# Fitting a minibinder to a bacterial DUF2789 protein

How does a binder grip a surface crowded with negative charge? The site on this bacterial DUF2789 domain-containing protein mixes aspartates and glutamates with scattered hydrophobic side chains, and covering a carboxylate costs energy unless something replaces the water around it.

The target: MSQTRPRMTNLFEQLGLDSSEQAIQNFIENHQLDADTFLTKAEFWTDAQRQFLDEKLSSDGEWATIVDQLNESLHEDSVK

The starting design, an 86-residue helical minibinder: SRVEEVLEALSREEDKEALVLAALKVGRVLRKEIERRGSKDAEKAAKEAFKISLVNLKKLRHGGDFEEARREIVEAYREAYRVLLQ

Computed backbone of the complex, before any changes:
């Protein structure tokens, strides 16, 4: 989680979410997405959160990589 | 095109960690182009390719064959791109 760079925690802070290691794990476990649902289309985001995620995915930098990793994590159950 | 560039890069990737990142990037770049064009058929194909990508990345994480995983992912995204170009 918070390893060489605390980027996942920074992402959760920017989303206005509890960014502790346990809170991030709980969020991921409780917000699993169907394989047909891309991250930014999930209904549980507020409009502000969705806009933030879209902006970061439009960049081609380190933030896009972190958001890509969150998207992968939110699909762990769908790929068994 | 940007999609072709990321697909070519993915097809030449030889590092396990880099393959994961490259595959996720192809999915993101392709989805952005599909949204720009508004192709419903390509969107469906890209969702399928994303599923195939996740399955193969998981296999690779558990000791699966690197060349096979790369091939499966590249083929899936190339098919989705092919649908987009129709």
């Amino acid at each position: 989680m918070s390893q060489t760079r605390p980027r996942m925690t920074n992402l959760f802070e920017q989303l206005g979410l509890d960014s502790s290691e346990q809170a991030i794990q709980n969020f991921i476990e409780n917000h699993q997405l169907d394989a047909d649902t891309f991250l930014t289309k999930a209904e549980f985001w507020t409009d502000a959160q969705r806009q933030f995620l879209d902006e970061k995915l439009s960049s081609d930098g380190e933030w896009a990589t972190i958001v890509d990793q969150l998207n992968e994590s939110l699909h762990e159950d769908s790929v068994k | 095109s940007r999609v072709e560039e990321v697909l070519e890069a993915l097809s030449r990737e030889e590092d396990k960690e880099a393959l994961v990142l490259a595959a996720l990037k192809v999915g993101r770049v392709l989805r952005k182009e599909i949204e720009r064009r508004g192709s419903k058929d390509a969107e469906k194909a890209a969702k399928e390719a994303f599923k195939i990508s996740l399955v193969n990345l998981k296999k690779l994480r558990h000791g699966g064959d690197f060349e096979e995983a790369r091939r499966e992912i590249v083929e899936a995204y190339r098919e989705a791109y092919r649908v987009l170009l129709q």

The structures and outcomes here are computed predictions, plausible but never measured. Each variant edits the working design, the best binder so far, and is set aside unless it improves on it.

## R28H and K47D

Will the target be bound less tightly after R28H and K47D? Yes, less tightly, the model predicts. The binder's Arg28, on helix 2, lies against the target's Leu57 and forms salt bridges with Asp60 and Asp68. Histidine is shorter and mostly neutral. On helix 3, K47D puts an acid where lysine met the target's Asp36. The variant cannot be placed reliably, and either edit could be responsible.

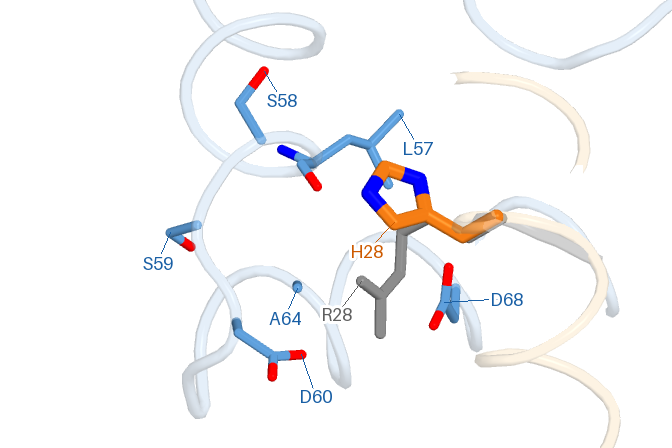
R28H overlaid on the earlier pose near the target's Asp60 and Asp68, with the old side chain gray, the new one orange and target residues blue. Each close-up shows one of several predicted models, with close polar atoms joined by dashes; a bond that most other predictions lack is treated as absent in the text.

## K47R and F50L

Is binding diminished in the K47R, F50L variant? Yes, it is predicted to fall sharply. Arginine preserves the positive charge beside the target's Asp36, while leucine removes the helix 3 ring that rests on the target's His75. Losing that ring may matter, but no trustworthy complex emerges to show it.

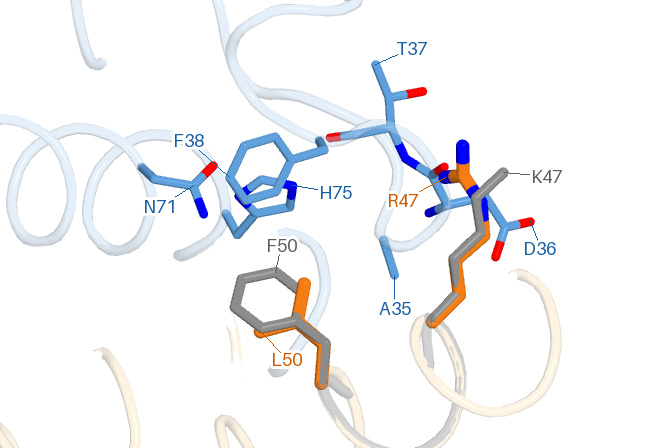
F50L and K47R overlaid on the earlier pose, with the target's Asp36, Phe38 and His75.

## R28M and V55F

Do R28M and V55F push affinity up or down? Far down, in the prediction, with no settled binding position. Methionine has much of arginine's reach but cannot pair with the target's acids. On helix 3, phenylalanine may crowd the target's Val79, which the smaller valine touches.

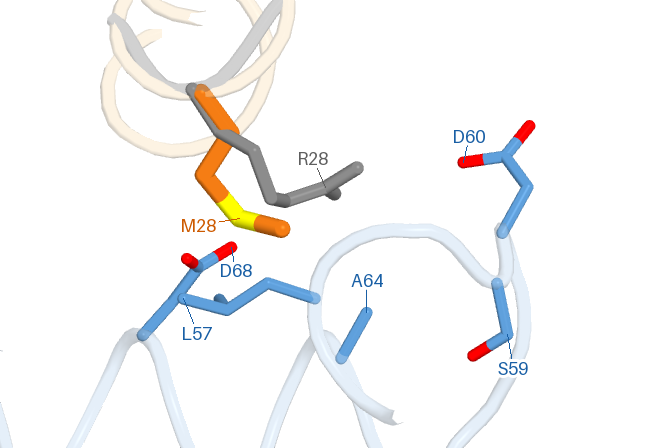
R28M overlaid on the earlier pose, near the target's Leu57, Asp60 and Asp68.

## K32R and L57P

Will the target be held less tightly after K32R and L57P? Yes, far less tightly, by prediction, and the docking becomes uncertain. The binder's Lys32 only grazes the target's Ser58, and its Leu57 only grazes Glu72. Proline lacks the backbone hydrogen a helix needs, so distortion of helix 3 is the likelier cause.

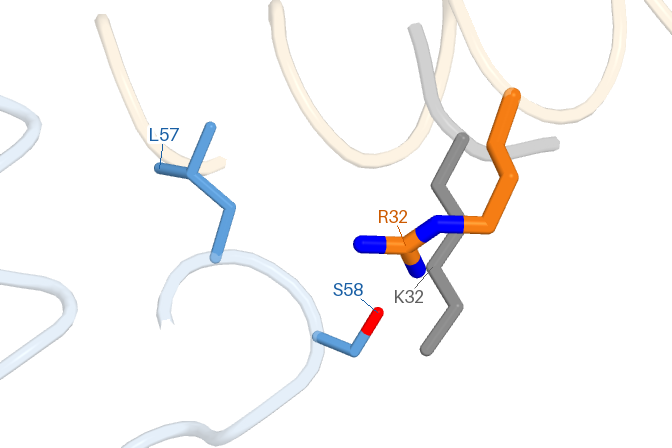
K32R beside the target's Leu57 and Ser58.

## R28F and K58D

Is binding diminished with R28F and K58D? Yes, greatly, according to the model, which finds no dependable arrangement. Phenylalanine offers no charge to the target's Asp60 and Asp68. Aspartate shortens the helix 3 side chain that lies along the target's Val79 and Lys80. Both edits also make the binder less positive, probably a handicap here.

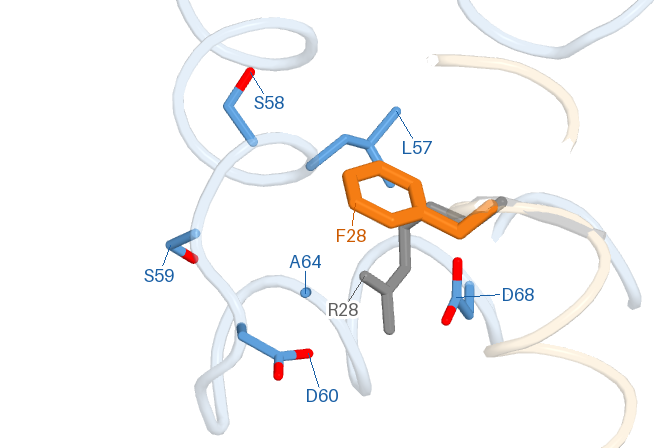
R28F overlaid on the earlier pose, near the target's Leu57, Asp60 and Asp68.

## V20K and K32R

Which way do V20K and K32R move affinity? Up, the model predicts. On helix 2, Arg32 rests against the target's Ser58 and hydrogen-bonds to the backbone of its Leu57, a job suited to arginine's broad, donor-rich tip. Lys20, like the valine before it, only brushes the target's Glu72, though its charge may help. The binder's Leu21 gains contact with the target's Gln69, while Lys25 loses its salt bridge to Asp60. Both edits enter the working design.

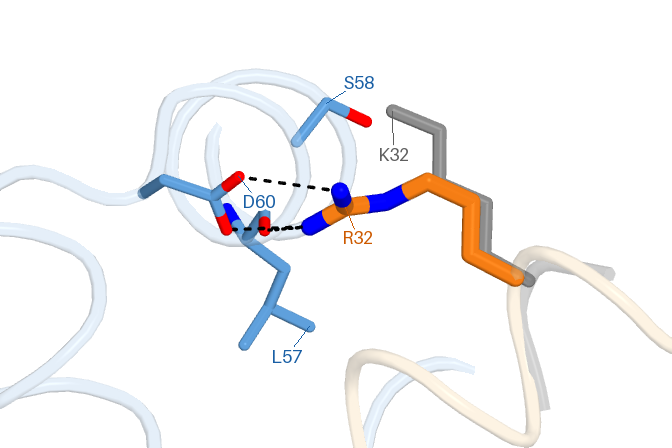
K32R with the target's Leu57, Ser58 and Asp60.

## L24F and R61D

Will the target be bound less tightly after L24F and R61D? Yes, much less tightly, in the model. On helix 2, Phe24 touches the target's Asp68 and Glu72 just as leucine does. On helix 3, Asp61 gives up arginine's salt bridge to Glu72. The binder's Lys20 picks up that acid, but apparently cannot make up for the changes.

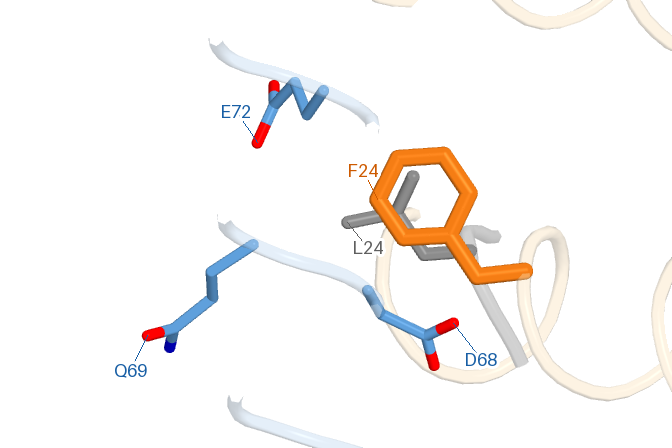
L24F with the target's Asp68, Gln69 and Glu72.

## R31Y and R61Q

Is binding diminished in the R31Y, R61Q variant? Yes, it is predicted to weaken. The binder's Arg31, on helix 2, touches the target's Phe38 but sits near the like-charged Lys41. Tyrosine lies against both without that repulsion. Neutral Gln61, however, loses the salt bridge to the target's Glu72, which may outweigh any benefit.

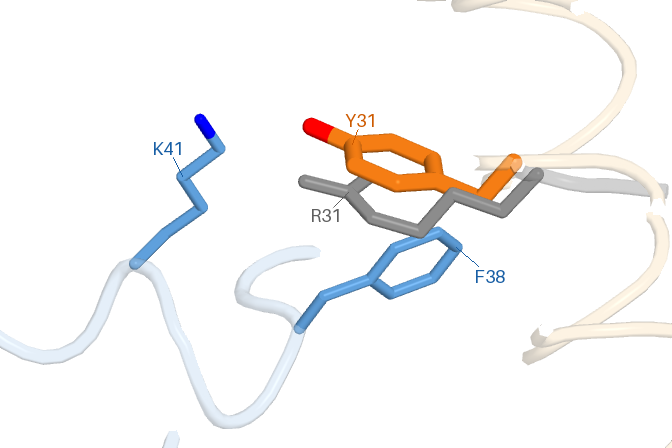
R31Y beside the target's Phe38 and Lys41.

## R31W, L54W and V55A

Do R31W, L54W and V55A send affinity up or down? Up, by a large predicted margin. Trp31 covers the target's Phe38 and Lys41, with no like charge to repel. On helix 3, Leu54 touches the target's His75 and Val79, and tryptophan extends that footprint to Ala35, Glu72 and Ser78. Ala55 lets go of Val79, perhaps making room. The broad rings plausibly drive the gain, though no edit is tested alone.

All three join the working design. In it, the binder's Lys20 pairs with the target's Glu72, Arg32 with Asp60 and Arg61 with Glu76. Arg28 also reaches the target's Phe38, and Phe50 leaves His75 and sits on Asp36 and Phe38.

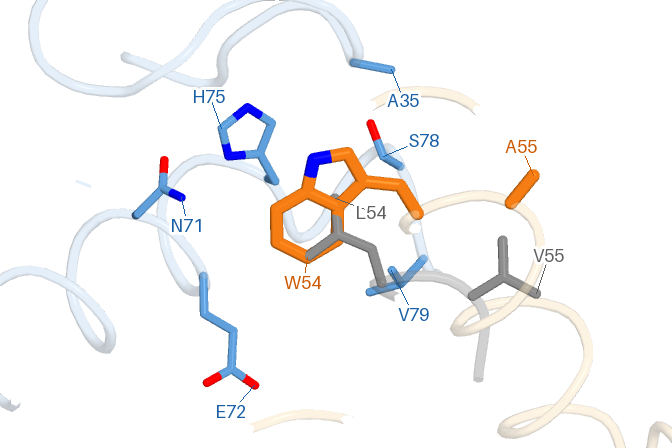
L54W and V55A with the target's Ala35, Glu72, His75, Ser78 and Val79.

## F50I and R61P

Will the target be held less tightly after F50I and R61P? Yes, far less tightly, the model suggests, and it cannot place the binder with confidence. Isoleucine removes the flat ring against the target's Phe38. Proline forfeits the salt bridge to its Glu76 and may disturb helix 3.

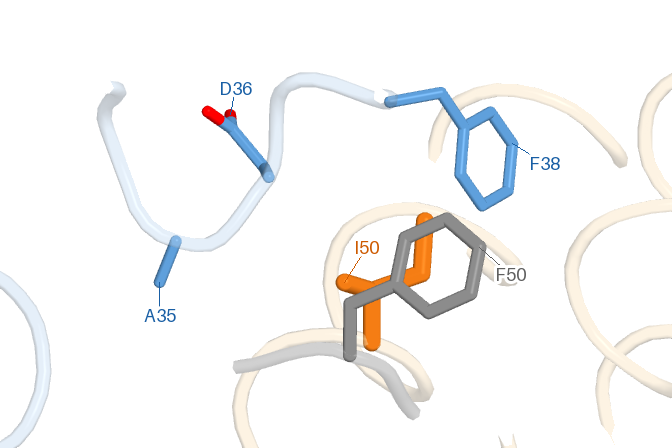
F50I near the target's Ala35, Asp36 and Phe38.

## E35F, F50L and K58I

Is binding diminished with E35F, F50L and K58I? Yes, steeply, in the prediction, leaving no credible pose. Replacing Glu35 on helix 2 should relieve repulsion from the target's Asp54. But the binder also loses the ring that meets the target's Phe38 and the lysine along Val79, and their effects cannot be separated.

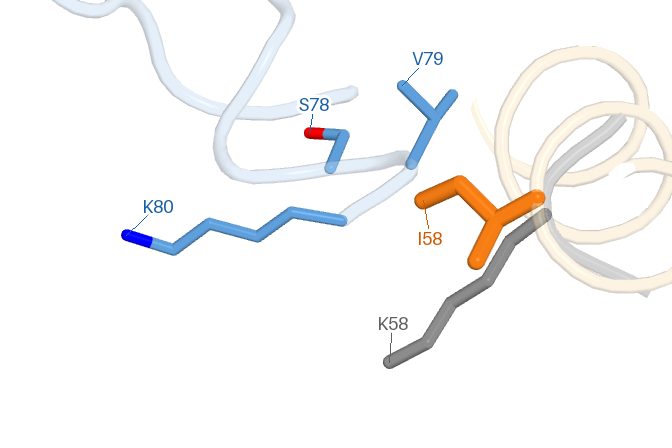
K58I overlaid on the earlier pose, with the target's Ser78, Val79 and Lys80.

## R28V and F50W

Where do R28V and F50W take affinity? A long way down, by prediction. Val28 still touches the target's Phe38 and Leu57 but cannot pair with Asp60 or Asp68. Trp50 adds a hydrogen bond to the backbone of the target's Ala35. The binder shifts, losing Arg2's salt bridge and Arg32's backbone hydrogen bond, which suggests that Arg28 helps hold it in register.

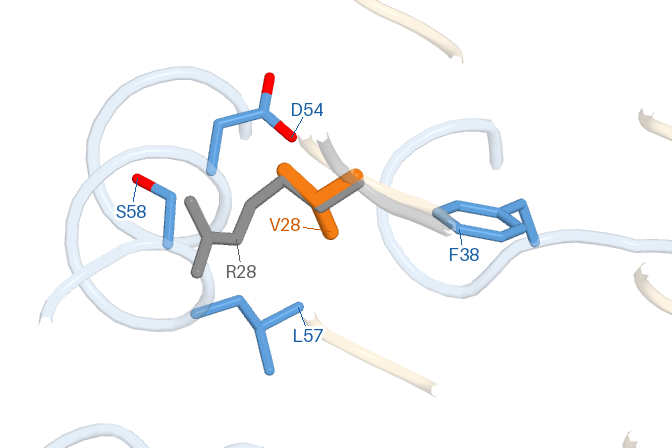
R28V with the old binder overlaid on the new pose, near the target's Phe38, Asp54 and Leu57.

## R2E and L24Y

Will the target be bound less tightly after R2E and L24Y? Yes, the modelled grip is much weaker. Tyr24 keeps leucine's contacts and adds a hydrogen bond to the target's Glu72. On helix 1, Glu2 abandons arginine's salt bridge to the target's Asp60. Arg32 loses that acid too, although the binder's Lys25 gains it. Reversing a charge there probably hurts, but the bulkier ring may share the blame.

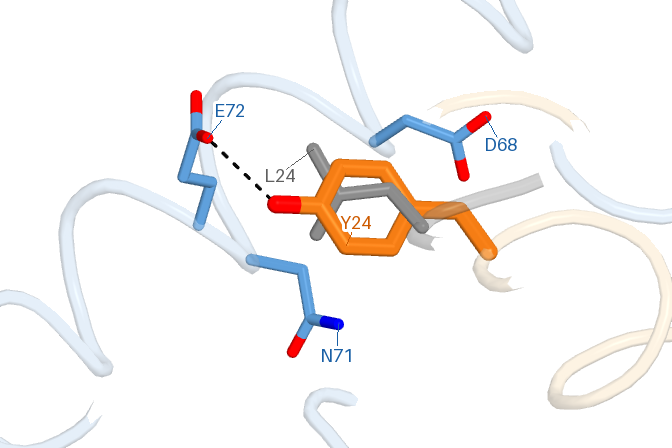
L24Y with the target's Asp68, Asn71 and Glu72.

## R2Y, R28G and W31R

Is binding diminished in the R2Y, R28G, W31R variant? Yes, heavily, the model predicts, with no convincing complex. The first two edits remove partners of the target's Asp60, and glycine may also loosen helix 2. Arg31 brings positive charge back beside the target's Lys41.

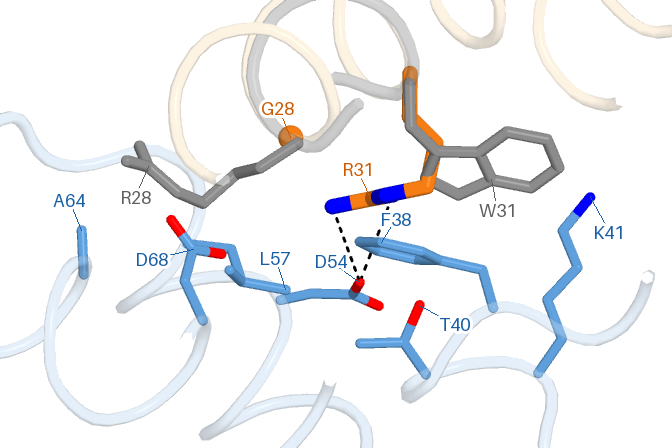
R28G and W31R with the target's Phe38, Lys41, Leu57 and Asp68.

## R28E and R32Y

Do R28E and R32Y push affinity up or down? Far down, as computed, and the binder's placement is unresolved. Glutamate would face the target's Asp60 and Asp68 with their own charge, while tyrosine cannot reproduce Arg32's salt bridge to Asp60.

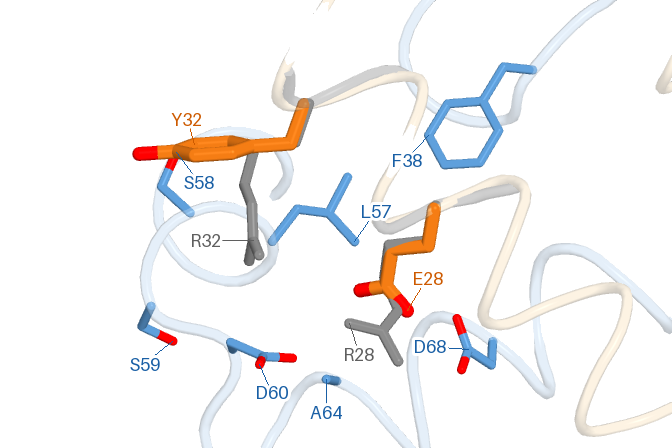
R28E and R32Y overlaid on the earlier pose, near the target's Leu57, Asp60 and Asp68.

## L24Q, K47R and K58R

Will the target be held less tightly after L24Q, K47R and K58R? Yes, far less tightly, in the prediction, without a reliable pose. Glutamine makes the contact with the target's Asp68 and Glu72 polar, and the arginines preserve charge near its Asp36 and Val79. These look like mild changes, and the contacts do not explain so large a loss.

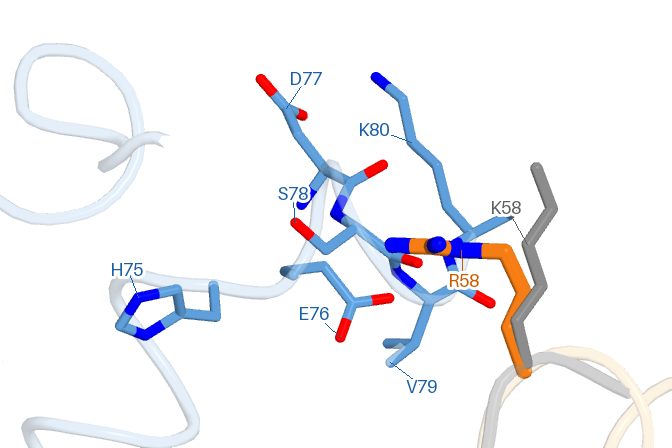
K58R overlaid on the earlier pose, with the target's Glu76, Val79 and Lys80.

## R28I, F50L and K58L

Is binding diminished with R28I, F50L and K58L? Yes, the model expects it to weaken. Ile28 touches the target's Phe38, Thr40 and Leu57, Leu50 spreads from Ala35 to Phe38, and Leu58 only skims Val79 and Lys80. The binder shifts, and the new hydrophobic contacts seem not to repay the lost salt bridges of its Arg28 and Arg2.

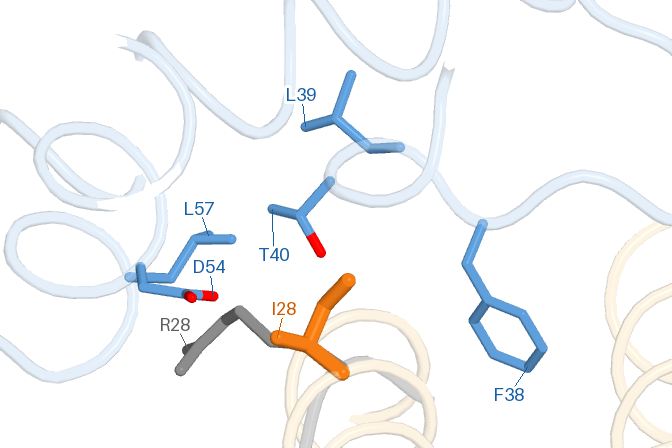
R28I with the old binder overlaid on the new pose, near the target's Phe38, Thr40 and Leu57.

## L24F and K47A

Which way do L24F and K47A move affinity? Sharply down, the model says. Phe24 still meets the target's Asp68 and Glu72, and Ala47 still meets Asp36. Elsewhere, Arg28 loses the target's Ala64 and Arg32 its salt bridge to Asp60. A ring may nudge helix 2, or Lys47's charge may be missed, but the contacts explain the drop only partly.

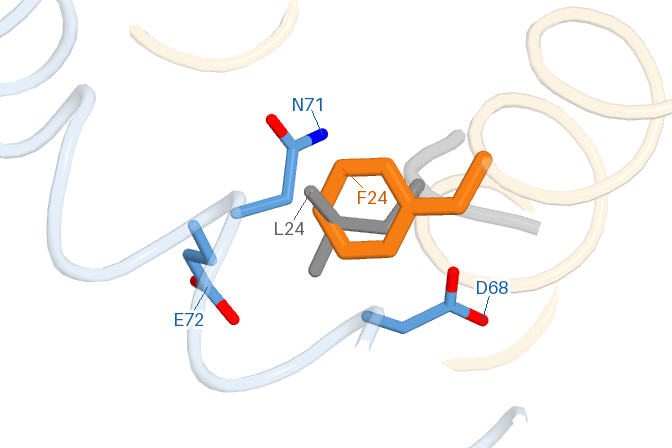
L24F with the target's Asp68, Asn71 and Glu72.

## What this target wants

The best design carries V20K, R31W, K32R, L54W and V55A. It is predicted to bind far better than the starting design, with a confidently modelled interface.

Its sequence: SRVEEVLEALSREEDKEALKLAALKVGRVLWREIERRGSKDAEKAAKEAFKISWANLKKLRHGGDFEEARREIVEAYREAYRVLLQ

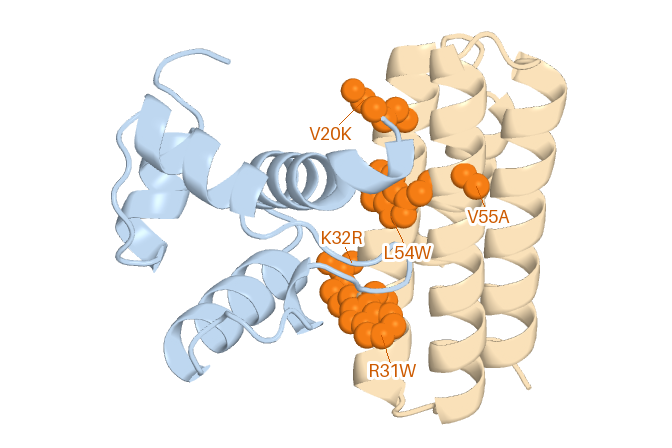
The final complex, with the target pale blue, the binder pale orange and side chains that differ from the start as orange spheres.

The predictions favor positive side chains facing the target's acids. The binder's Arg2, Arg28 and Arg32 gather around the target's Asp60, with Arg28 also reaching Asp68, while Lys20 meets Glu72 and Arg61 meets Glu76. Every variant that replaces Arg28 fares worse, whether the substitute is hydrophobic, aromatic, tiny or acidic.

They also favor broad rings over the target's hydrophobic patches: the binder's Trp31 and Phe50 at Phe38, and Trp54 across His75 and Val79, with a small alanine next door at 55. Leucine at binder position 24 and lysines at 47 and 58 are best kept.

The modelled results argue against prolines in helix 3, acids facing acids, and trading salt bridges for hydrophobic contact. Since every variant combines edits, these preferences remain inferences from the overall pattern.